# Reading an antibody interface on a cupin protein

The surface this antibody covers is a patch of β-strands edged by loops, on a cupin domain-containing protein from Actinomycetes. Charged and hydrophobic side chains sit together on the strands, while the loops offer prolines, small residues and accessible backbone.

The target sequence: MTHHVIRRAADATFAVPPQLPYGSTGFTRRTVVDEEDGSVHTGFGVCELTPDGAIGAHVHSYEESFHLLAGTVILDTPEGSYLLEEGDYGLLPTGVPHAWRGAGDTAARWADMLAPV

The starting binder, an antibody Fv: VH: DVQLQESGPSLVKPSQTLSLTCSVTGDSITNDRWSWIRKFPGNRLEYMGYVENETFIVYNPSLKSRISITRDTSKNQYYLDLNSVTTEDTATYYCANLNKPYWGQGTLVTVSA VL: DIVLTQSPATLSVTPGNSVSLSCRASQSIRKFLHWYQQKSHESPRLLIKAATTLVSGIPSRFSGSGSGTDFTLSINSVETEDFGMYFCQQYLTINLTFGGGTKLEIK

Structure prediction before any mutation:
């Protein structure tokens, strides 16, 4: 990337990702920055999960950092389940199995930051 | 209609491995969490664990040293193996998907010499 | 593990009367609790999901209340088909746990 990139929240749309873990429902993601914008190392997006939705169990080859922006969501790992609320944050290292479950009365929304892309 | 059907032996000797099969029709086991639950004499239910995929399998900690839950997506079946059984493992075993939910009819397995 | 304690263990009731069954969690599980009914020789049947939501097809005489650690299943005007076992189940954690059950029987 040889030029900075600015995106406005009003111009973004959430869509069902083209590839989802099996068992995923009620999940959409807005890609904010990735390799299509010329990013070499990182991706950034905003995720949304309905209260009855789920992201099926999976692993990935990148690290994922996350920060809850709104609502509540449950993160399941082999070591336990974590009920996450607005402001909570964390890191999922490469190779750590995890899944997400909707919770609460409204959709959960969180930012995720991925490296490498 | 979705159906879950347990199959396997109704009698197992102590110290052997209890092996059960859940055959699923009407839905694909590649989706969601597929569980084993057992009901003891006296009506207590115990969640044994589930398989979601080959990298995410969860076991009840009290059983973790002797339980295995696996699947074969080509047959749309998933399996329970419980090693080193004792008479205290006598129970009705259910396969289930608790998210839908779906339950099998249950199969009584007696552990007896 | 999250322990669910159900009381009473047995509840005798004359059909037409109303009853309440208790489930207490060892820690807050918010509303992540289901109620099941199991009649003799049948598989468990989901009655109430998420502590308070009546499942489609379940009679309206069943209702659920509570959050956090204390939960109640209520049956208004018990009918003869309601006798059997009732279980609560938490799903906050992936290590799911059930209560010990309450047997509802005819007085």

All structures and binding effects here are computed, and none is measured in an experiment. HC and LC mark the binder's heavy and light chains, and residues without a prefix belong to the target. Numbering runs sequentially along each chain, not by an antibody scheme.

At the start, HC R33 forms a salt bridge with D76, HC E52 and HC N53 hydrogen-bond to the backbone of A57, and HC F56 rests against A57, D76, T77, P97 and H98. LC R30 pairs with E85, LC F32 lies on I74, L83 and A103, and CDR-L3 makes backbone hydrogen bonds to R101 and S81. Each variant is built on the best design so far, the template, and compared with it.

## Around R101 and A57

There is reason to expect that LC Y91→D + LC L92→H makes binding much weaker. Both original residues make backbone hydrogen bonds to R101. The variant cannot be placed reliably on the target, so its contacts offer no explanation, and neither mutation can be blamed alone.

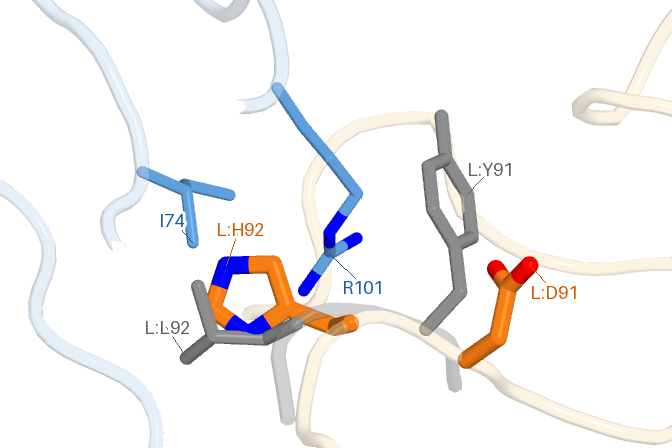
LC Y91→D + LC L92→H beside I74 and R101, with old side chains in gray, new ones in orange and target residues in blue. These views use one predicted model apiece and draw its polar contacts as dashes; the text follows the consensus of the predictions, so the two can differ.

The HC E52→R + LC T93→I variant is predicted to bind far worse. HC E52 sits against A57 and bonds to its backbone, while LC T93 only grazes S81 and R101. No dependable structure emerges, though a long, positive arginine may be a poor substitute for that glutamate.

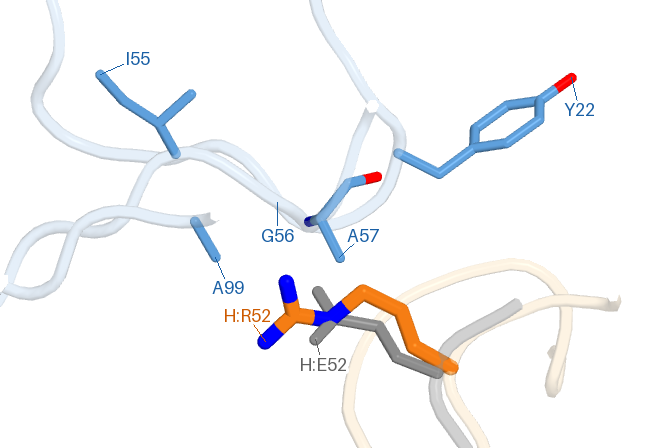
HC E52→R, overlaid on the template's pose, near Y22, G56 and A57.

For HC T30→I + HC F56→L, the computed verdict is a large loss. HC T30 merely brushes Y22, whereas the ring of HC F56 covers a broad patch. Leucine may cover it less well, but the variant's position is uncertain and the mutations come as a pair.

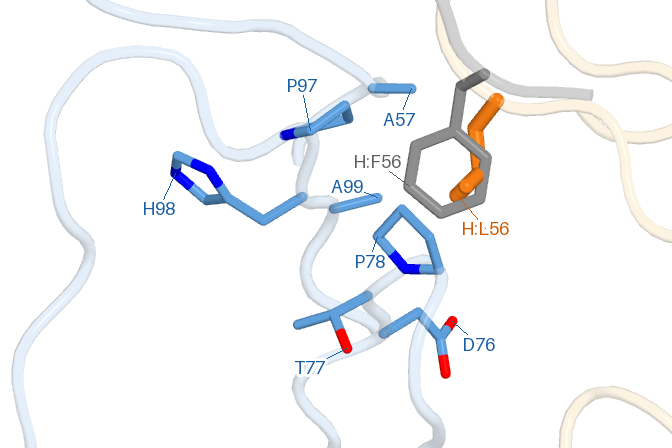
HC F56→L among A57, D76, T77, P97 and H98.

The binder bearing HC N31→L + HC F56→D is predicted to fall far short of the template. HC N31 has only a light touch on Y22 and G23. The new contacts cannot be trusted, but trading the ring for a small acid near D76 plausibly costs packing and adds repulsion.

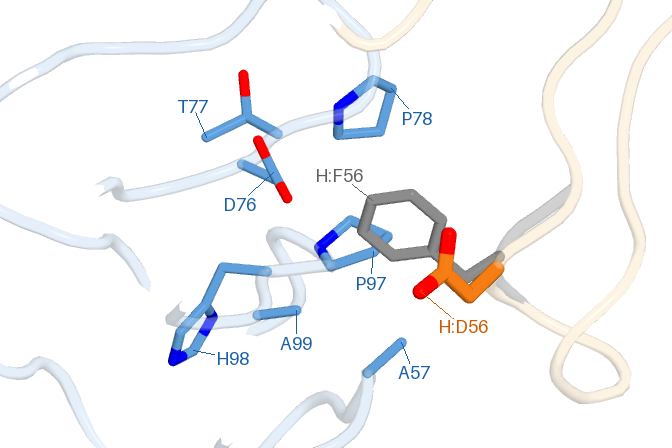
HC F56→D, overlaid on the template's pose, near A57, D76, P97 and H98.

## The E79 turn and the Y22 loop

HC T55→S + LC T93→V is expected to leave binding about the same. Serine skims V59 and P97 just as threonine does. The valine settles against S81, with no clear benefit to the pair, so the starting design remains the template.

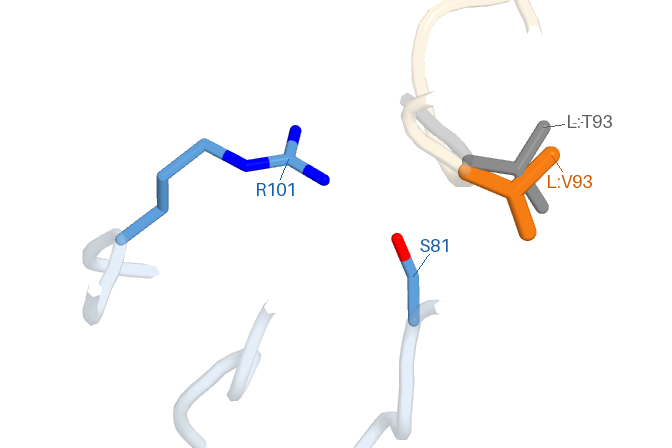
LC T93→V beside S81 and R101.

The HC T30→I + LC N95→F variant binds better in the prediction. Isoleucine turns a glancing touch on Y22 into packing, and phenylalanine reaches E79 from a position that had no stable contact. Neighbouring HC N31 also gains a hydrogen bond to the backbone of G23. Larger hydrophobic side chains seem to engage underused surface, and both enter the template.

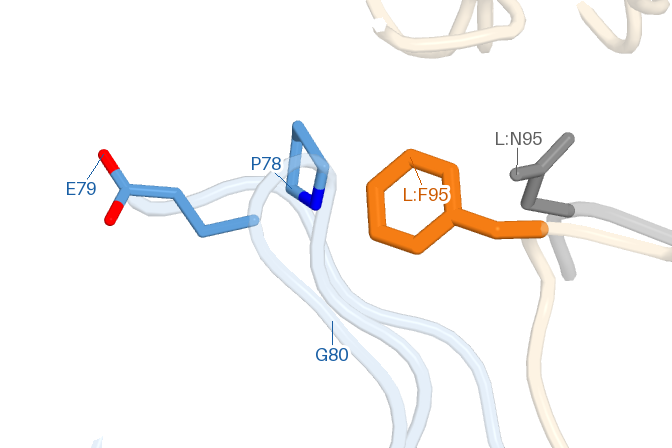
LC N95→F beside P78, E79 and G80.

For HC N31→S + LC I94→V, the computed verdict is a gain. Serine gives up the G23 contacts and leans on Y22. Valine loses P78 but keeps the packing on D76 and G80 and the backbone bond to S81. These contacts do not readily explain the improvement. Both mutations are carried forward.

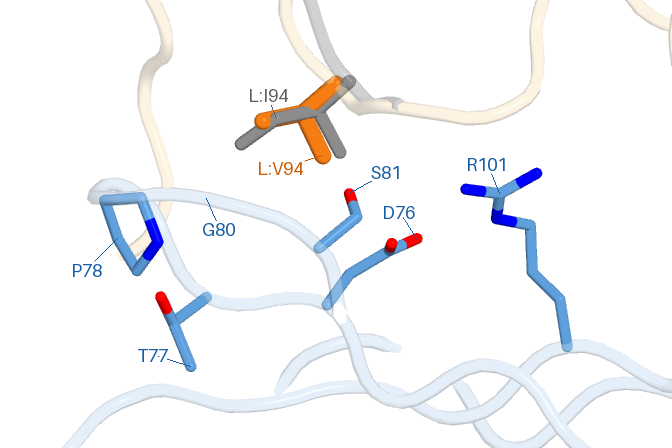
LC I94→V among D76, P78, G80 and S81.

## The heavy chain over A57 and D76

The binder bearing HC N53→L + HC V58→A is predicted to underperform the template. Leucine lies against A57 and H58 but has no side-chain group to bond with the A57 backbone, and alanine loses a faint contact with P78. Either change could account for the decline.

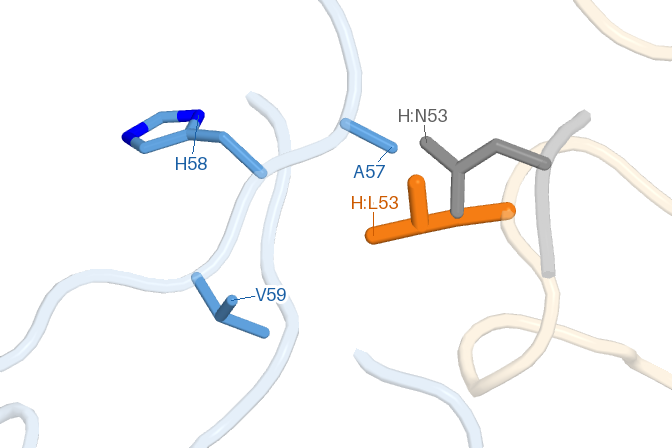
HC N53→L beside A57, H58 and V59.

There is reason to expect that HC R33→E + HC E52→Y greatly weakens binding. The salt bridge to D76 disappears, and the new glutamate finds no lasting partner. Tyrosine still touches A57 but bonds to the backbone of Y22 instead. Across the interface, LC F95 gains contact with G80 and LC R30 loses its bridge to E85, suggesting a shift of the whole binder.

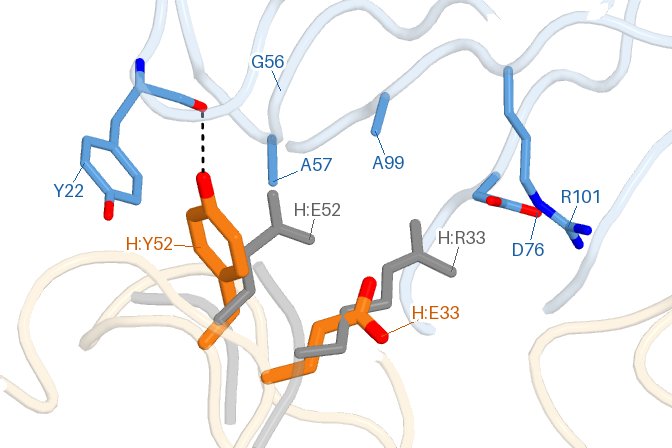
HC R33→E + HC E52→Y with Y22, A57, D76 and R101.

The HC S31→N + HC E52→Y variant is modelled as binding far worse. The restored asparagine stays on Y22, and tyrosine again moves its hydrogen bond from A57 to Y22. LC F95 picks up G80, but HC I30 leaves Y22, HC N53 loses its bond to A57, and the E85 bridge breaks. Tyrosine is the common suspect in these two variants, although it is never tested alone.

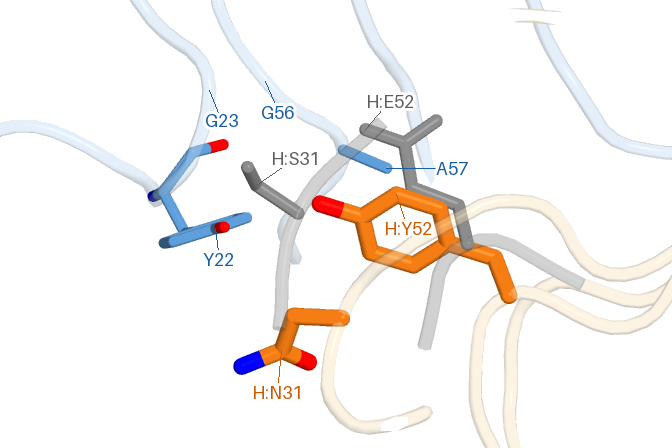
HC S31→N + HC E52→Y near Y22, G23, G56 and A57.

For HC F56→Y + LC Y91→W, the predicted verdict is a loss. Tyrosine keeps most of the ring's contacts but drops D76, while tryptophan preserves the backbone bond to R101. New packing of HC V58 on P78 and LC F95 on G80 does not compensate. The added hydroxyl or the bulkier tryptophan may fit poorly.

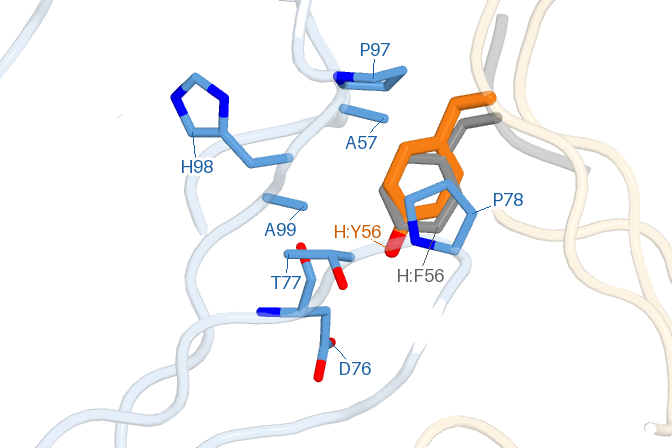
HC F56→Y among A57, D76, P78, P97 and H98.

## Across the patch, from Y22 to E85

The binder bearing HC I30→M + HC S31→L is expected to trail the template. Both positions still rest on Y22, and LC F95 adds G80, so the contacts leave the loss unexplained.

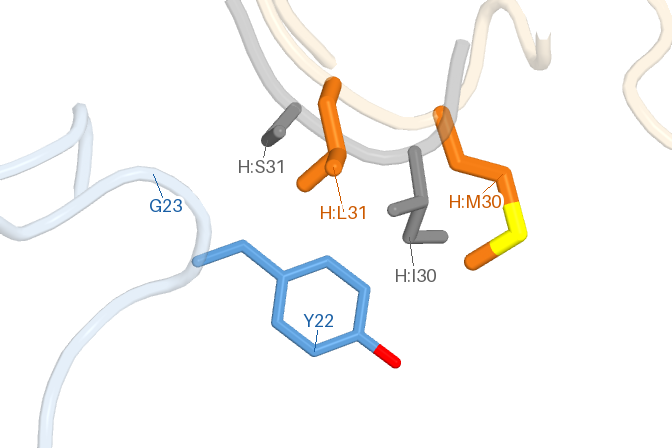
HC I30→M + HC S31→L beside Y22 and G23.

HC R33→N + LC R30→K is expected to make binding weaker. Asparagine makes no steady contact, and lysine stays on L83 without pairing with E85. Both salt bridges are therefore gone, a plausible cause of the decline, although LC F95 again gains G80.

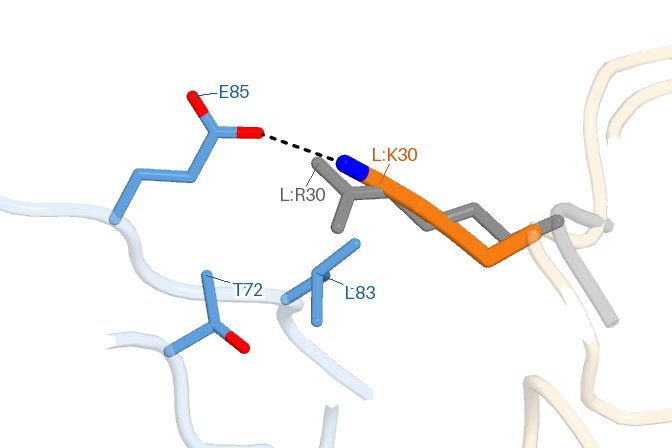
LC R30→K near T72, L83 and E85.

The HC N53→T + LC Y91→D variant is predicted to bind better and becomes the template. Threonine exchanges the hydrogen bond to A57 for packing, so that bond is evidently dispensable. Aspartate keeps the backbone bond to R101, and its negative charge may complement that arginine. Its earlier failure thus probably reflects the accompanying LC L92→H or the different template.

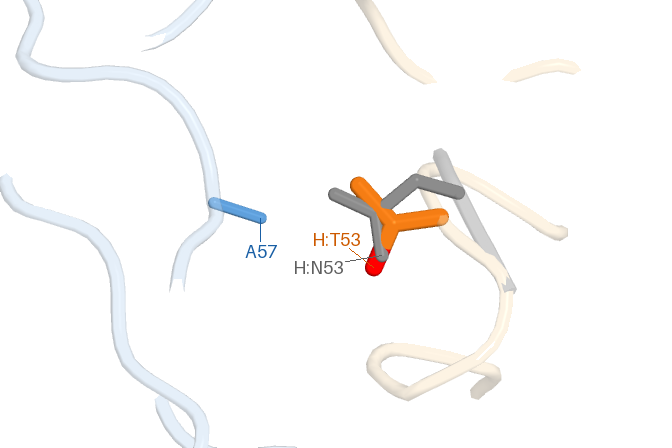
HC N53→T beside A57.

For LC R30→L + LC F95→H, the computed verdict is neutral, and the template stays. Leucine holds on to L83 but gives up the E85 bridge, while histidine replaces packing on E79 with a hydrogen bond to its backbone. The effects may cancel, or both may be small.

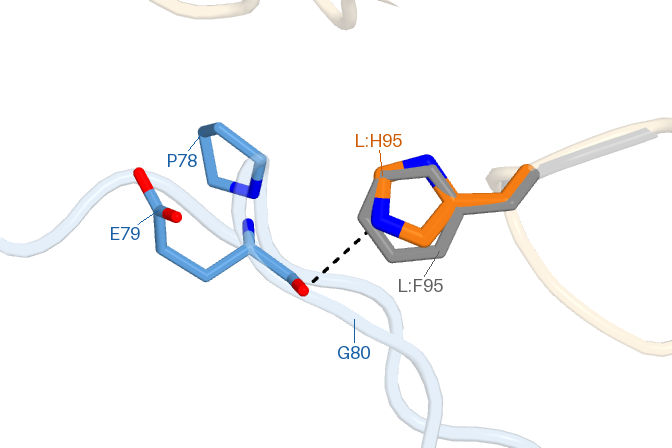
LC F95→H beside P78, E79 and G80.

The binder bearing HC I30→T + LC V94→I, which restores two starting residues, is predicted to underperform the template. Threonine still lies on Y22, and isoleucine regains P78 while keeping the other contacts. The contacts give no clear cause, a reminder that touching more of the target need not improve a design.

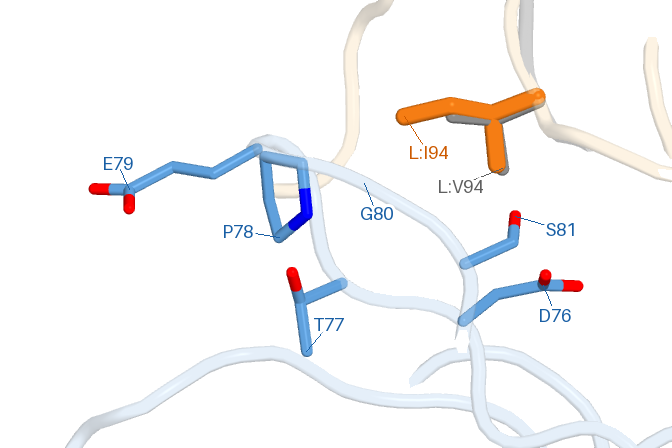
LC V94→I among D76, P78, G80 and S81.

## The whole interface

The best design carries HC T30→I + HC N31→S + HC N53→T + LC Y91→D + LC I94→V + LC N95→F. It is predicted to bind far better than the start, with a confidently modelled interface.

Its sequence: VH: DVQLQESGPSLVKPSQTLSLTCSVTGDSIISDRWSWIRKFPGNRLEYMGYVETETFIVYNPSLKSRISITRDTSKNQYYLDLNSVTTEDTATYYCANLNKPYWGQGTLVTVSA VL: DIVLTQSPATLSVTPGNSVSLSCRASQSIRKFLHWYQQKSHESPRLLIKAATTLVSGIPSRFSGSGSGTDFTLSINSVETEDFGMYFCQQDLTVFLTFGGGTKLEIK

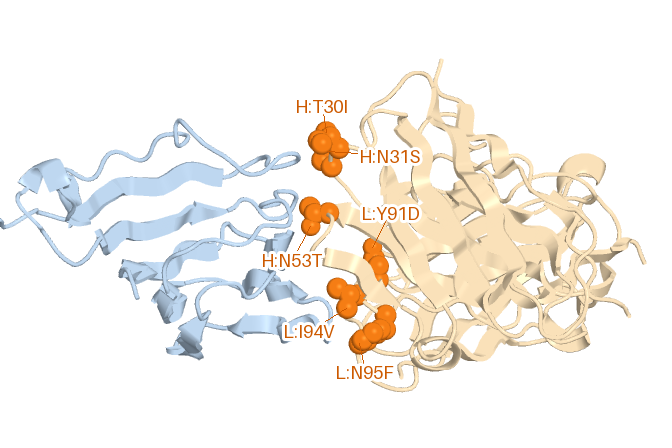
The final complex, with the target in pale blue, the binder in pale orange and side chains that differ from the start as orange spheres.

At the core, the predictions favor keeping HC R33 opposite D76, HC E52 on the backbone of A57, and the plain aromatic ring of HC F56 across the patch around T77 and P97. Nearby they favor compact HC T53 on A57, with hydrophobic HC I30 and small HC S31 on Y22.

On the light chain, they favor backbone bonds to R101 from acidic LC D91 and from LC L92, a modest valine at LC 94, and a ring at LC 95 that reaches E79. The E85 salt bridge looks negotiable, at least with histidine at LC 95.

The predictions argue against removing the positive charge at HC 33, putting arginine or tyrosine at HC 52, replacing HC F56, or placing leucine at HC 31 or HC 53. Since every variant changes two residues, each of these preferences is an inference from pairs.